The starting design is a nanobody set against putative acyl-coenzyme A thioesterase 13-like from Stichopus japonicus. All structures and outcomes here reflect a computer model's view of the interface, and none comes from a laboratory.

Target: MLKLISVHPSKACYEFEIRQEFLTPYSQVQSGLLITVIDAVTFGAASTLFGAEVHGVSLEMSVKRLKDLPVGQKIYITAQATRASPKFFDCSAEFKDEDGILLARGDQMVYLLPPISSQTTKGTSGSILPSKL

Starting nanobody: QVQLQESGGGLVQAGGSLRLSCAASRSLDGIYMTNWYRQPPGMQRELVATIFNFGLIAYADSVKGRFTISRDRARNTVYLQMNSLKPEDTGVYYCNAFLKDDSTGRRAFYWGQGTQVTVSS

Here is the predicted structure of the unmutated complex.
Amino acid sequence: MLKLISVHPSKACYEFEIRQEFLTPYSQVQSGLLITVIDAVTFGAASTLFGAEVHGVSLEMSVKRLKDLPVGQKIYITAQATRASPKFFDCSAEFKDEDGILLARGDQMVYLLPPISSQTTKGTSGSILPSKL
Amino acid sequence: QVQLQESGGGLVQAGGSLRLSCAASRSLDGIYMTNWYRQPPGMQRELVATIFNFGLIAYADSVKGRFTISRDRARNTVYLQMNSLKPEDTGVYYCNAFLKDDSTGRRAFYWGQGTQVTVSS
């Protein structure tokens, strides 16, 4: 059961350092890594907005790479999630350098699904919502 | 589908340390991201630390330099080492795990039960 907590858009700010192992042989951050980070941090931000389990499928994801992500420098990621309707939410992640220059941006629209754990599989005791403990 | 069990909370004086554990019912290699959140009394849950299955780690500004997230793949456990604890670190600490089901495309977070951390002044 999802509950919208809409005082303001959910935010999560991260500080990362890009390391050499995250680059392609052509010295660019791997696109698969970037997409995975965007997906995970935007869903993470959504979880704080709802205060409960969030289940869904991605309907659309876009990534804009505006500048190279520098190795050995701090990258700041701000992920935000908002609710677009009862069945969907929009979320985004912005990657900025220490000077606030936008390096990359990801956007995703998620279709919300009912949680599996409260009504479906698993032994009845194993899927208890965290807030009940 | 994933069960998470936290442990290691308790009462500690300011300046002290605790190590929280989050044991997963399945291999950590199949979970894309594990987070620690905390919920201070009367406040919303806030993200504390994140570890990705490919090793990237992030921290909230308020805990950076004091907390360390890590994992033990052999024990399917993620840890949060909390040092230099302050009264404002008091709250219920939850782990959650971000899962993607490759066959359906379903994304989900699964939550642990929470463990109380109380930091006295």

Numbering runs sequentially along each chain. The binder's CDR2 covers a hydrophobic patch around target Phe16, Phe22, Leu33 and Val37. Its CDR3 lies across the helix carrying target Asp39 and Phe43 and makes backbone hydrogen bonds with target Val54 and Gly56. Each variant is compared with the parent sequence, the best design so far.

Binder Ala58 in CDR2 packs against target Phe16, while Asn96 in CDR3 has no steady contact. How does the Ala58→Leu, Asn96→Arg variant bind compared with the parent sequence?

Prediction: Far more weakly. The model cannot place it reliably. Both replacements add bulk, so either may crowd the interface.

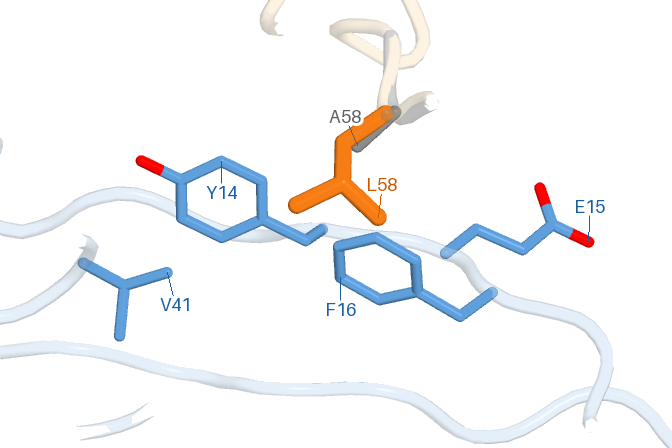
Ala58→Leu overlaid on the parent pose near target Tyr14, Glu15 and Phe16, with the old side chain gray, the new one orange and target residues blue. The close-ups each come from a single predicted structure, whose polar contacts are dashed; only those that persist from model to model count as bonds in the text.

In CDR3, binder Thr104 grazes target Val57. Binder Arg107 forms a salt bridge with target Asp39, packs against Phe43 and Ser58, and bonds backbone to backbone with Gly56. Do Thr104→Ile and Arg107→Leu undermine what the parent does well?

Prediction: Yes, severely. No dependable pose emerges. Leucine cannot pair with an acid, making the lost salt bridge the likelier cause.

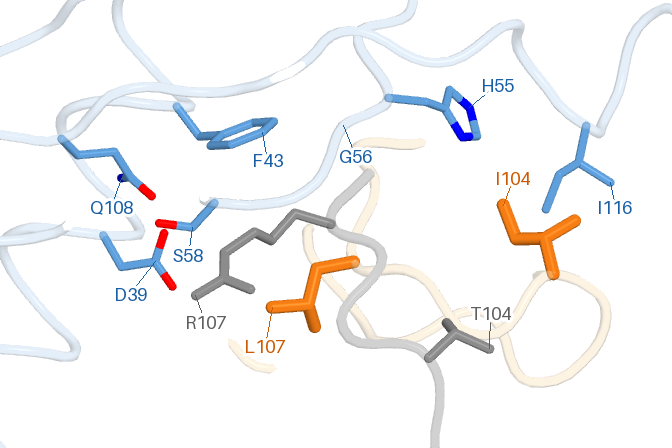
Arg107→Leu and Thr104→Ile overlaid on the parent pose near target Asp39, Phe43 and Gly56.

Binder Ile57 in CDR2 brushes target Glu15 and Phe16. Binder Phe109 in CDR3 rests on target Phe43, Gly44 and Ser47 and makes the backbone bond to Val54. Do Ile57→Val and Phe109→Tyr reduce the binder's hold?

Prediction: Yes, greatly. The binder shifts, and Val57 makes a backbone bond with target Leu2. Tyr109 hydrogen-bonds to the backbone of target Ala40 and Gly44 but leaves Ser47. Accommodating its hydroxyl against the helix may displace the loop.

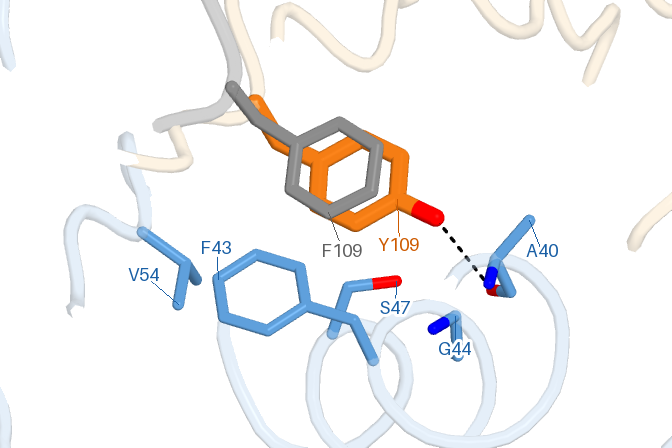
Phe109→Tyr beside target Ala40, Phe43, Gly44, Ser47 and Val54.

Binder Arg107 pairs with target Asp39, and binder Phe109 covers target Phe43 and Gly44. Would Arg107→Asp with Phe109→Ser hurt binding?

Prediction: Yes, badly. The model finds no trustworthy arrangement. Aspartate would bring a like charge toward target Asp39 and serine removes a hydrophobic surface, so both could contribute.

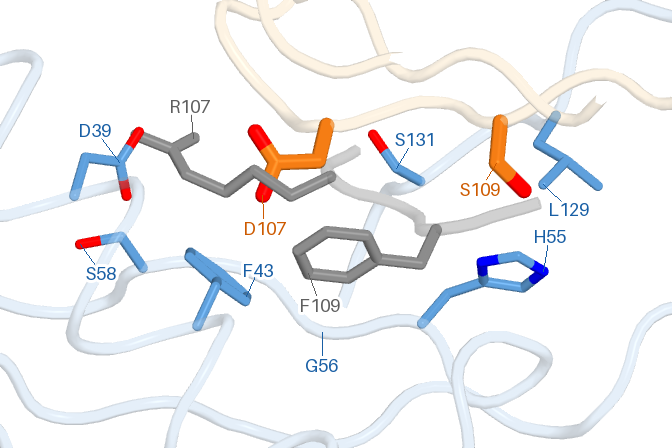
Arg107→Asp and Phe109→Ser with target Asp39, Phe43, His55 and Gly56.

Binder Met33 in CDR1 lies against target Ala40, and binder Ala58 against target Phe16. What would you anticipate from Met33→Tyr with Ala58→Met?

Prediction: A steep decline. The pose becomes uncertain. Position 58 may again lack room for a large side chain, or the rigid ring at 33 may fit poorly against the helix.

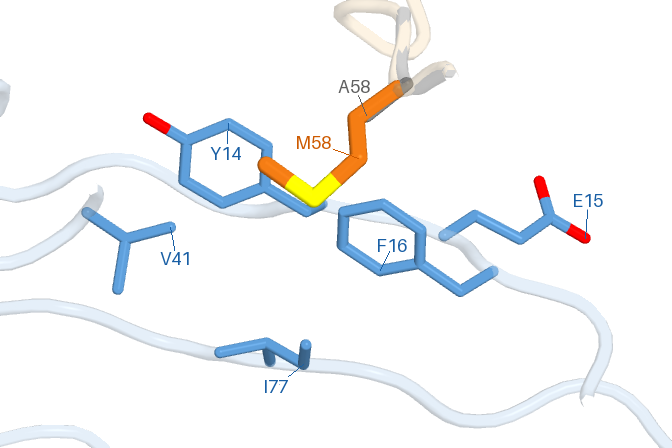
Ala58→Met overlaid on the parent pose near target Tyr14, Glu15 and Phe16.

Binder Tyr32 in CDR1 just reaches target Thr36, and Phe52 in CDR2 packs against target Val37. How does the Tyr32→Gln, Phe52→Tyr variant compare with the parent?

Prediction: It binds more weakly. Gln32 still only skims target Thr36, while Tyr52 moves to target Leu33. In the shifted pose, binder Ala58 meets target Met1, and binder Lys100 loses its salt bridge with target Asp39. A hydroxyl may suit this hydrophobic patch poorly.

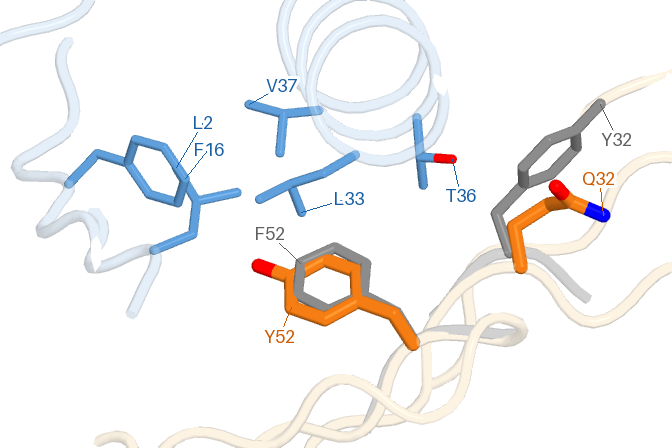
Phe52→Tyr and Tyr32→Gln near target Leu33, Thr36 and Val37, with the parent overlaid on the new pose.

Binder Arg106 in CDR3 hydrogen-bonds to target His55 and the Pro114 backbone and lies along Leu113 and Ile116. Binder Phe109 rests on the helix at target Phe43. Do Arg106→Met and Phe109→Tyr undermine the parent's binding?

Prediction: Yes, they weaken it. Met106 merely packs against target His55, and Tyr109 again bonds to the target Ala40 backbone as the binder shifts. A new backbone bond joins binder Gly105 to target Ser58, but apparently cannot offset the lost arginine contacts or the repositioning.

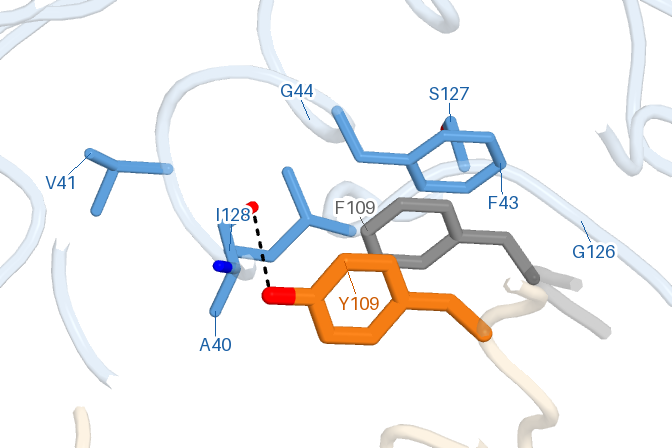
Phe109→Tyr beside target Ala40, Val41, Phe43 and Gly44.

Binder Phe54 in CDR2 spans target Leu33, Thr36 and Val37, while binder Arg106 links target His55 and Pro114. Do Phe54→Val and Arg106→Val loosen the hold?

Prediction: Yes, the hold is reduced. The pose moves, with Val54 keeping only target Leu33 and Val106 touching target Val57 and Leu113. Valine probably lacks the reach for either site, and its side chain cannot replace arginine's hydrogen bonds.

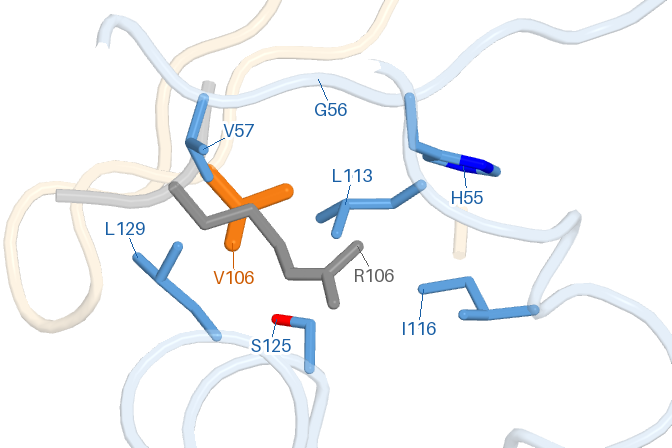
Arg106→Val near target His55, Val57, Leu113 and Ile116.

Binder Ile57 lightly touches target Glu15 and Phe16, and Tyr110 in CDR3 packs against target His55. Would Ile57→Met with Tyr110→Trp hurt binding?

Prediction: Yes, considerably. The binder repositions, with Met57 making a backbone bond to target Leu2. Trp110 contacts target Glu53, His55 and Ile116, and binder Trp111 bonds to the target Ala52 backbone. These added contacts do not explain the decline.

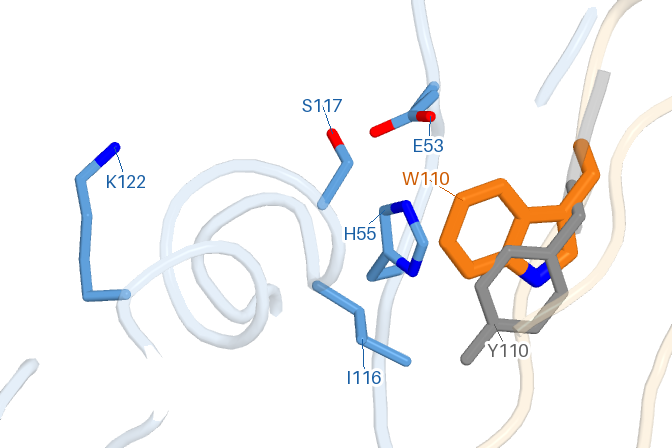
Tyr110→Trp beside target Glu53, His55 and Ile116.

Binder Met33 sits on target Ala40, and binder Ile57 at the edge of target Glu15 and Phe16. What would you expect from Met33→Trp with Ile57→Tyr?

Prediction: A large decline. No convincing pose is found. A ring at 33 may again be too bulky, although every variant altering Ile57 has also fared badly.

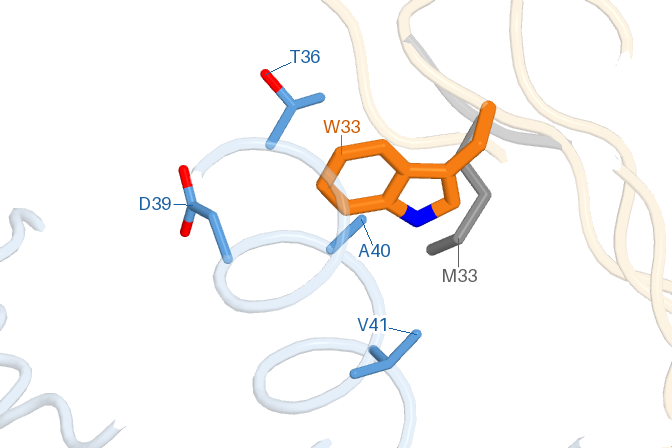
Met33→Trp overlaid on the parent pose near target Thr36, Asp39, Ala40 and Val41.

In CDR3, binder Ala108 packs against target His55, and Phe109 against target Phe43, Gly44 and Ser47. How does the Ala108→Ser, Phe109→Met variant bind relative to the parent?

Prediction: More tightly. The pose adjusts, and Ser108 adds a hydrogen bond to its packing on target His55. Met109 keeps the helix contacts and the backbone bond to target Val54, and now packs against that valine too. A small polar group and a flexible hydrophobic chain plausibly suit these spots, though their contributions cannot be separated. This variant becomes the parent sequence.

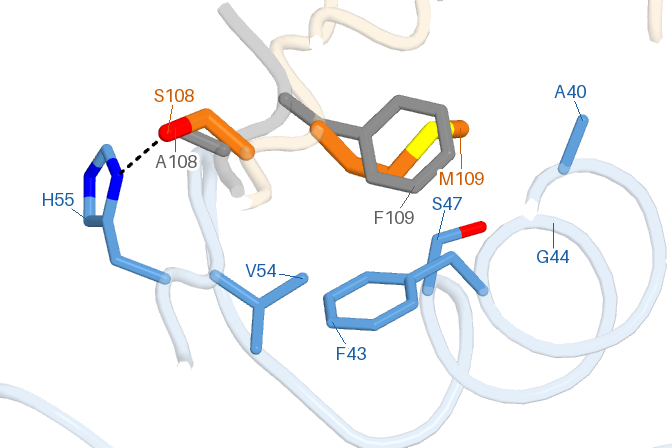
Phe109→Met and Ala108→Ser with target Phe43, Gly44, Ser47, Val54 and His55.

In this parent, binder Phe98 in CDR3 covers target Asp39, Ala40 and Phe43, and binder Arg107 retains its salt bridge to Asp39. Do Phe98→Leu and Arg107→Glu undermine binding?

Prediction: Yes, sharply. Leu98 keeps only target Ala40 and Phe43. Glu107 preserves the backbone bond to target Gly56 but puts a negative charge beside target Asp39. Repulsion in place of attraction is the likely main cost.

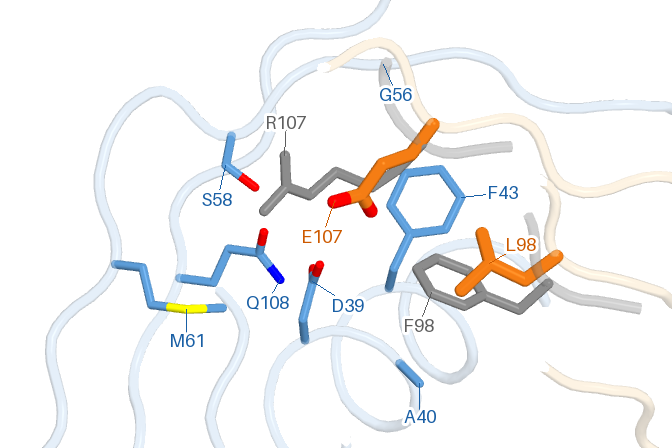
Arg107→Glu and Phe98→Leu near target Asp39, Ala40, Phe43 and Gly56.

Binder Tyr32 now packs against target Thr36, while binder Ala58 only grazes target Glu15. Do Tyr32→Arg and Ala58→Ser reduce the hold?

Prediction: No, it becomes firmer. Arg32 stays on target Thr36, and Ser58 hydrogen-bonds to the target Glu15 backbone. Binder Met33 gains target Val41, while binder Lys100 loses its salt bridge with target Asp39. Serine may fit where leucine and methionine seemed too large, though Arg32 could share the credit. Both replacements are carried into the new parent sequence.

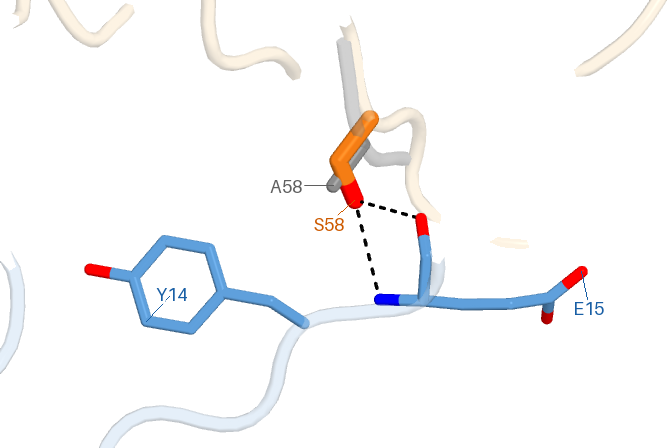
Ala58→Ser beside target Tyr14 and Glu15.

Binder Phe98 still covers target Asp39, Ala40 and Phe43, and binder Arg107 pairs with Asp39. Would Phe98→Val with Arg107→Asp hurt binding?

Prediction: Yes, heavily. Val98 hardly reaches the helix, and Asp107 sits near the like charge of target Asp39. Binder Arg106 loses its bond to target Pro114. Binder Arg32 and Lys100 form salt bridges with Asp39, yet binding does not recover, suggesting that where the positive charge sits matters.

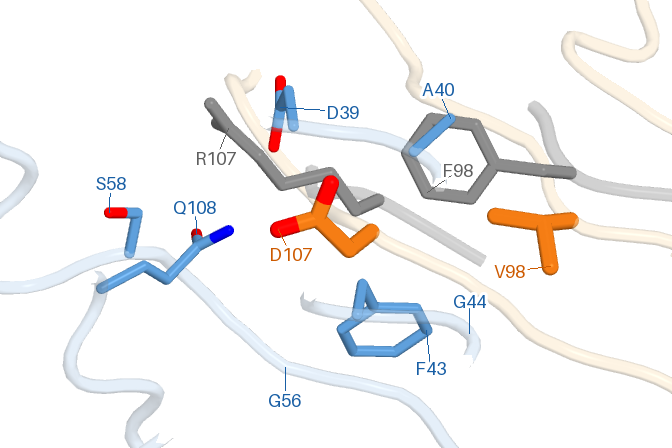
Arg107→Asp and Phe98→Val near target Asp39, Ala40, Phe43 and Gly44.

Binder Leu56 in CDR2 packs against target Phe16 and Phe22, and binder Tyr110 against target Glu53 and His55. What would you anticipate from Leu56→Phe with Tyr110→Asn?

Prediction: A decline. Phe56 additionally reaches target Leu33 and Val37, but binder Phe54 loses target Phe22. Asn110 scarcely touches target Glu53 and His55, and binder Ser108 loses its hydrogen bond to His55. The larger ring may displace its neighbor, while asparagine probably leaves the histidine less supported.

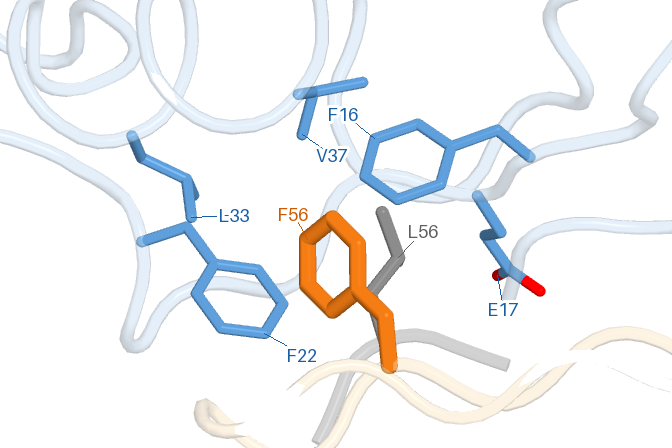
Leu56→Phe among target Phe16, Phe22, Leu33 and Val37.

The best design overall carries Tyr32→Arg, Ala58→Ser, Ala108→Ser and Phe109→Met. It is predicted to bind far better than the start, with a confidently modelled interface.

Final nanobody: QVQLQESGGGLVQAGGSLRLSCAASRSLDGIRMTNWYRQPPGMQRELVATIFNFGLISYADSVKGRFTISRDRARNTVYLQMNSLKPEDTGVYYCNAFLKDDSTGRRSMYWGQGTQVTVSS

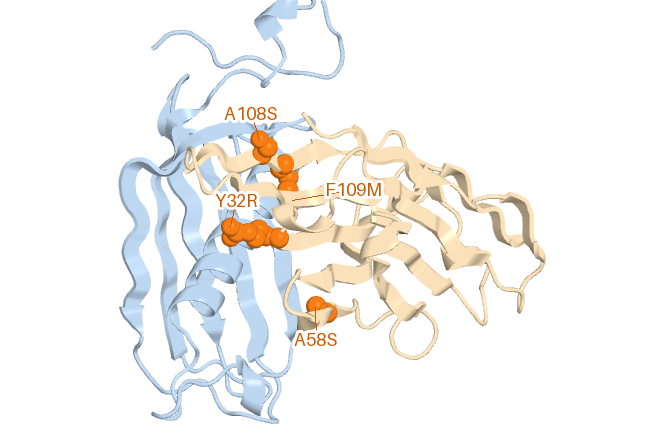
The final complex, with the target pale blue, the binder pale orange and side chains differing from the start as orange spheres.

Because replacements came in pairs, preferences at single positions remain inferences. In CDR3, the predictions favor Arg107 facing target Asp39, Arg106 reaching target Pro114, and Phe98 covering the helix at target Ala40 and Phe43. They favor a small hydrogen-bonding serine at binder 108 and tyrosine at 110 beside target His55, with flexible methionine at 109 keeping the backbone bond to target Val54.

In CDR2, they favor hydrophobic Phe52, Phe54 and Leu56 over the patch around target Phe22 and Val37, Ile57 left intact, and serine at 58 against the target Glu15 backbone. In CDR1, they favor Met33 on target Ala40 and accept Arg32 on target Thr36. They disfavor acids or leucine at binder 107, large side chains at 58, rings at 33, tyrosine or serine at 109, and smaller side chains at 54, 98 and 106.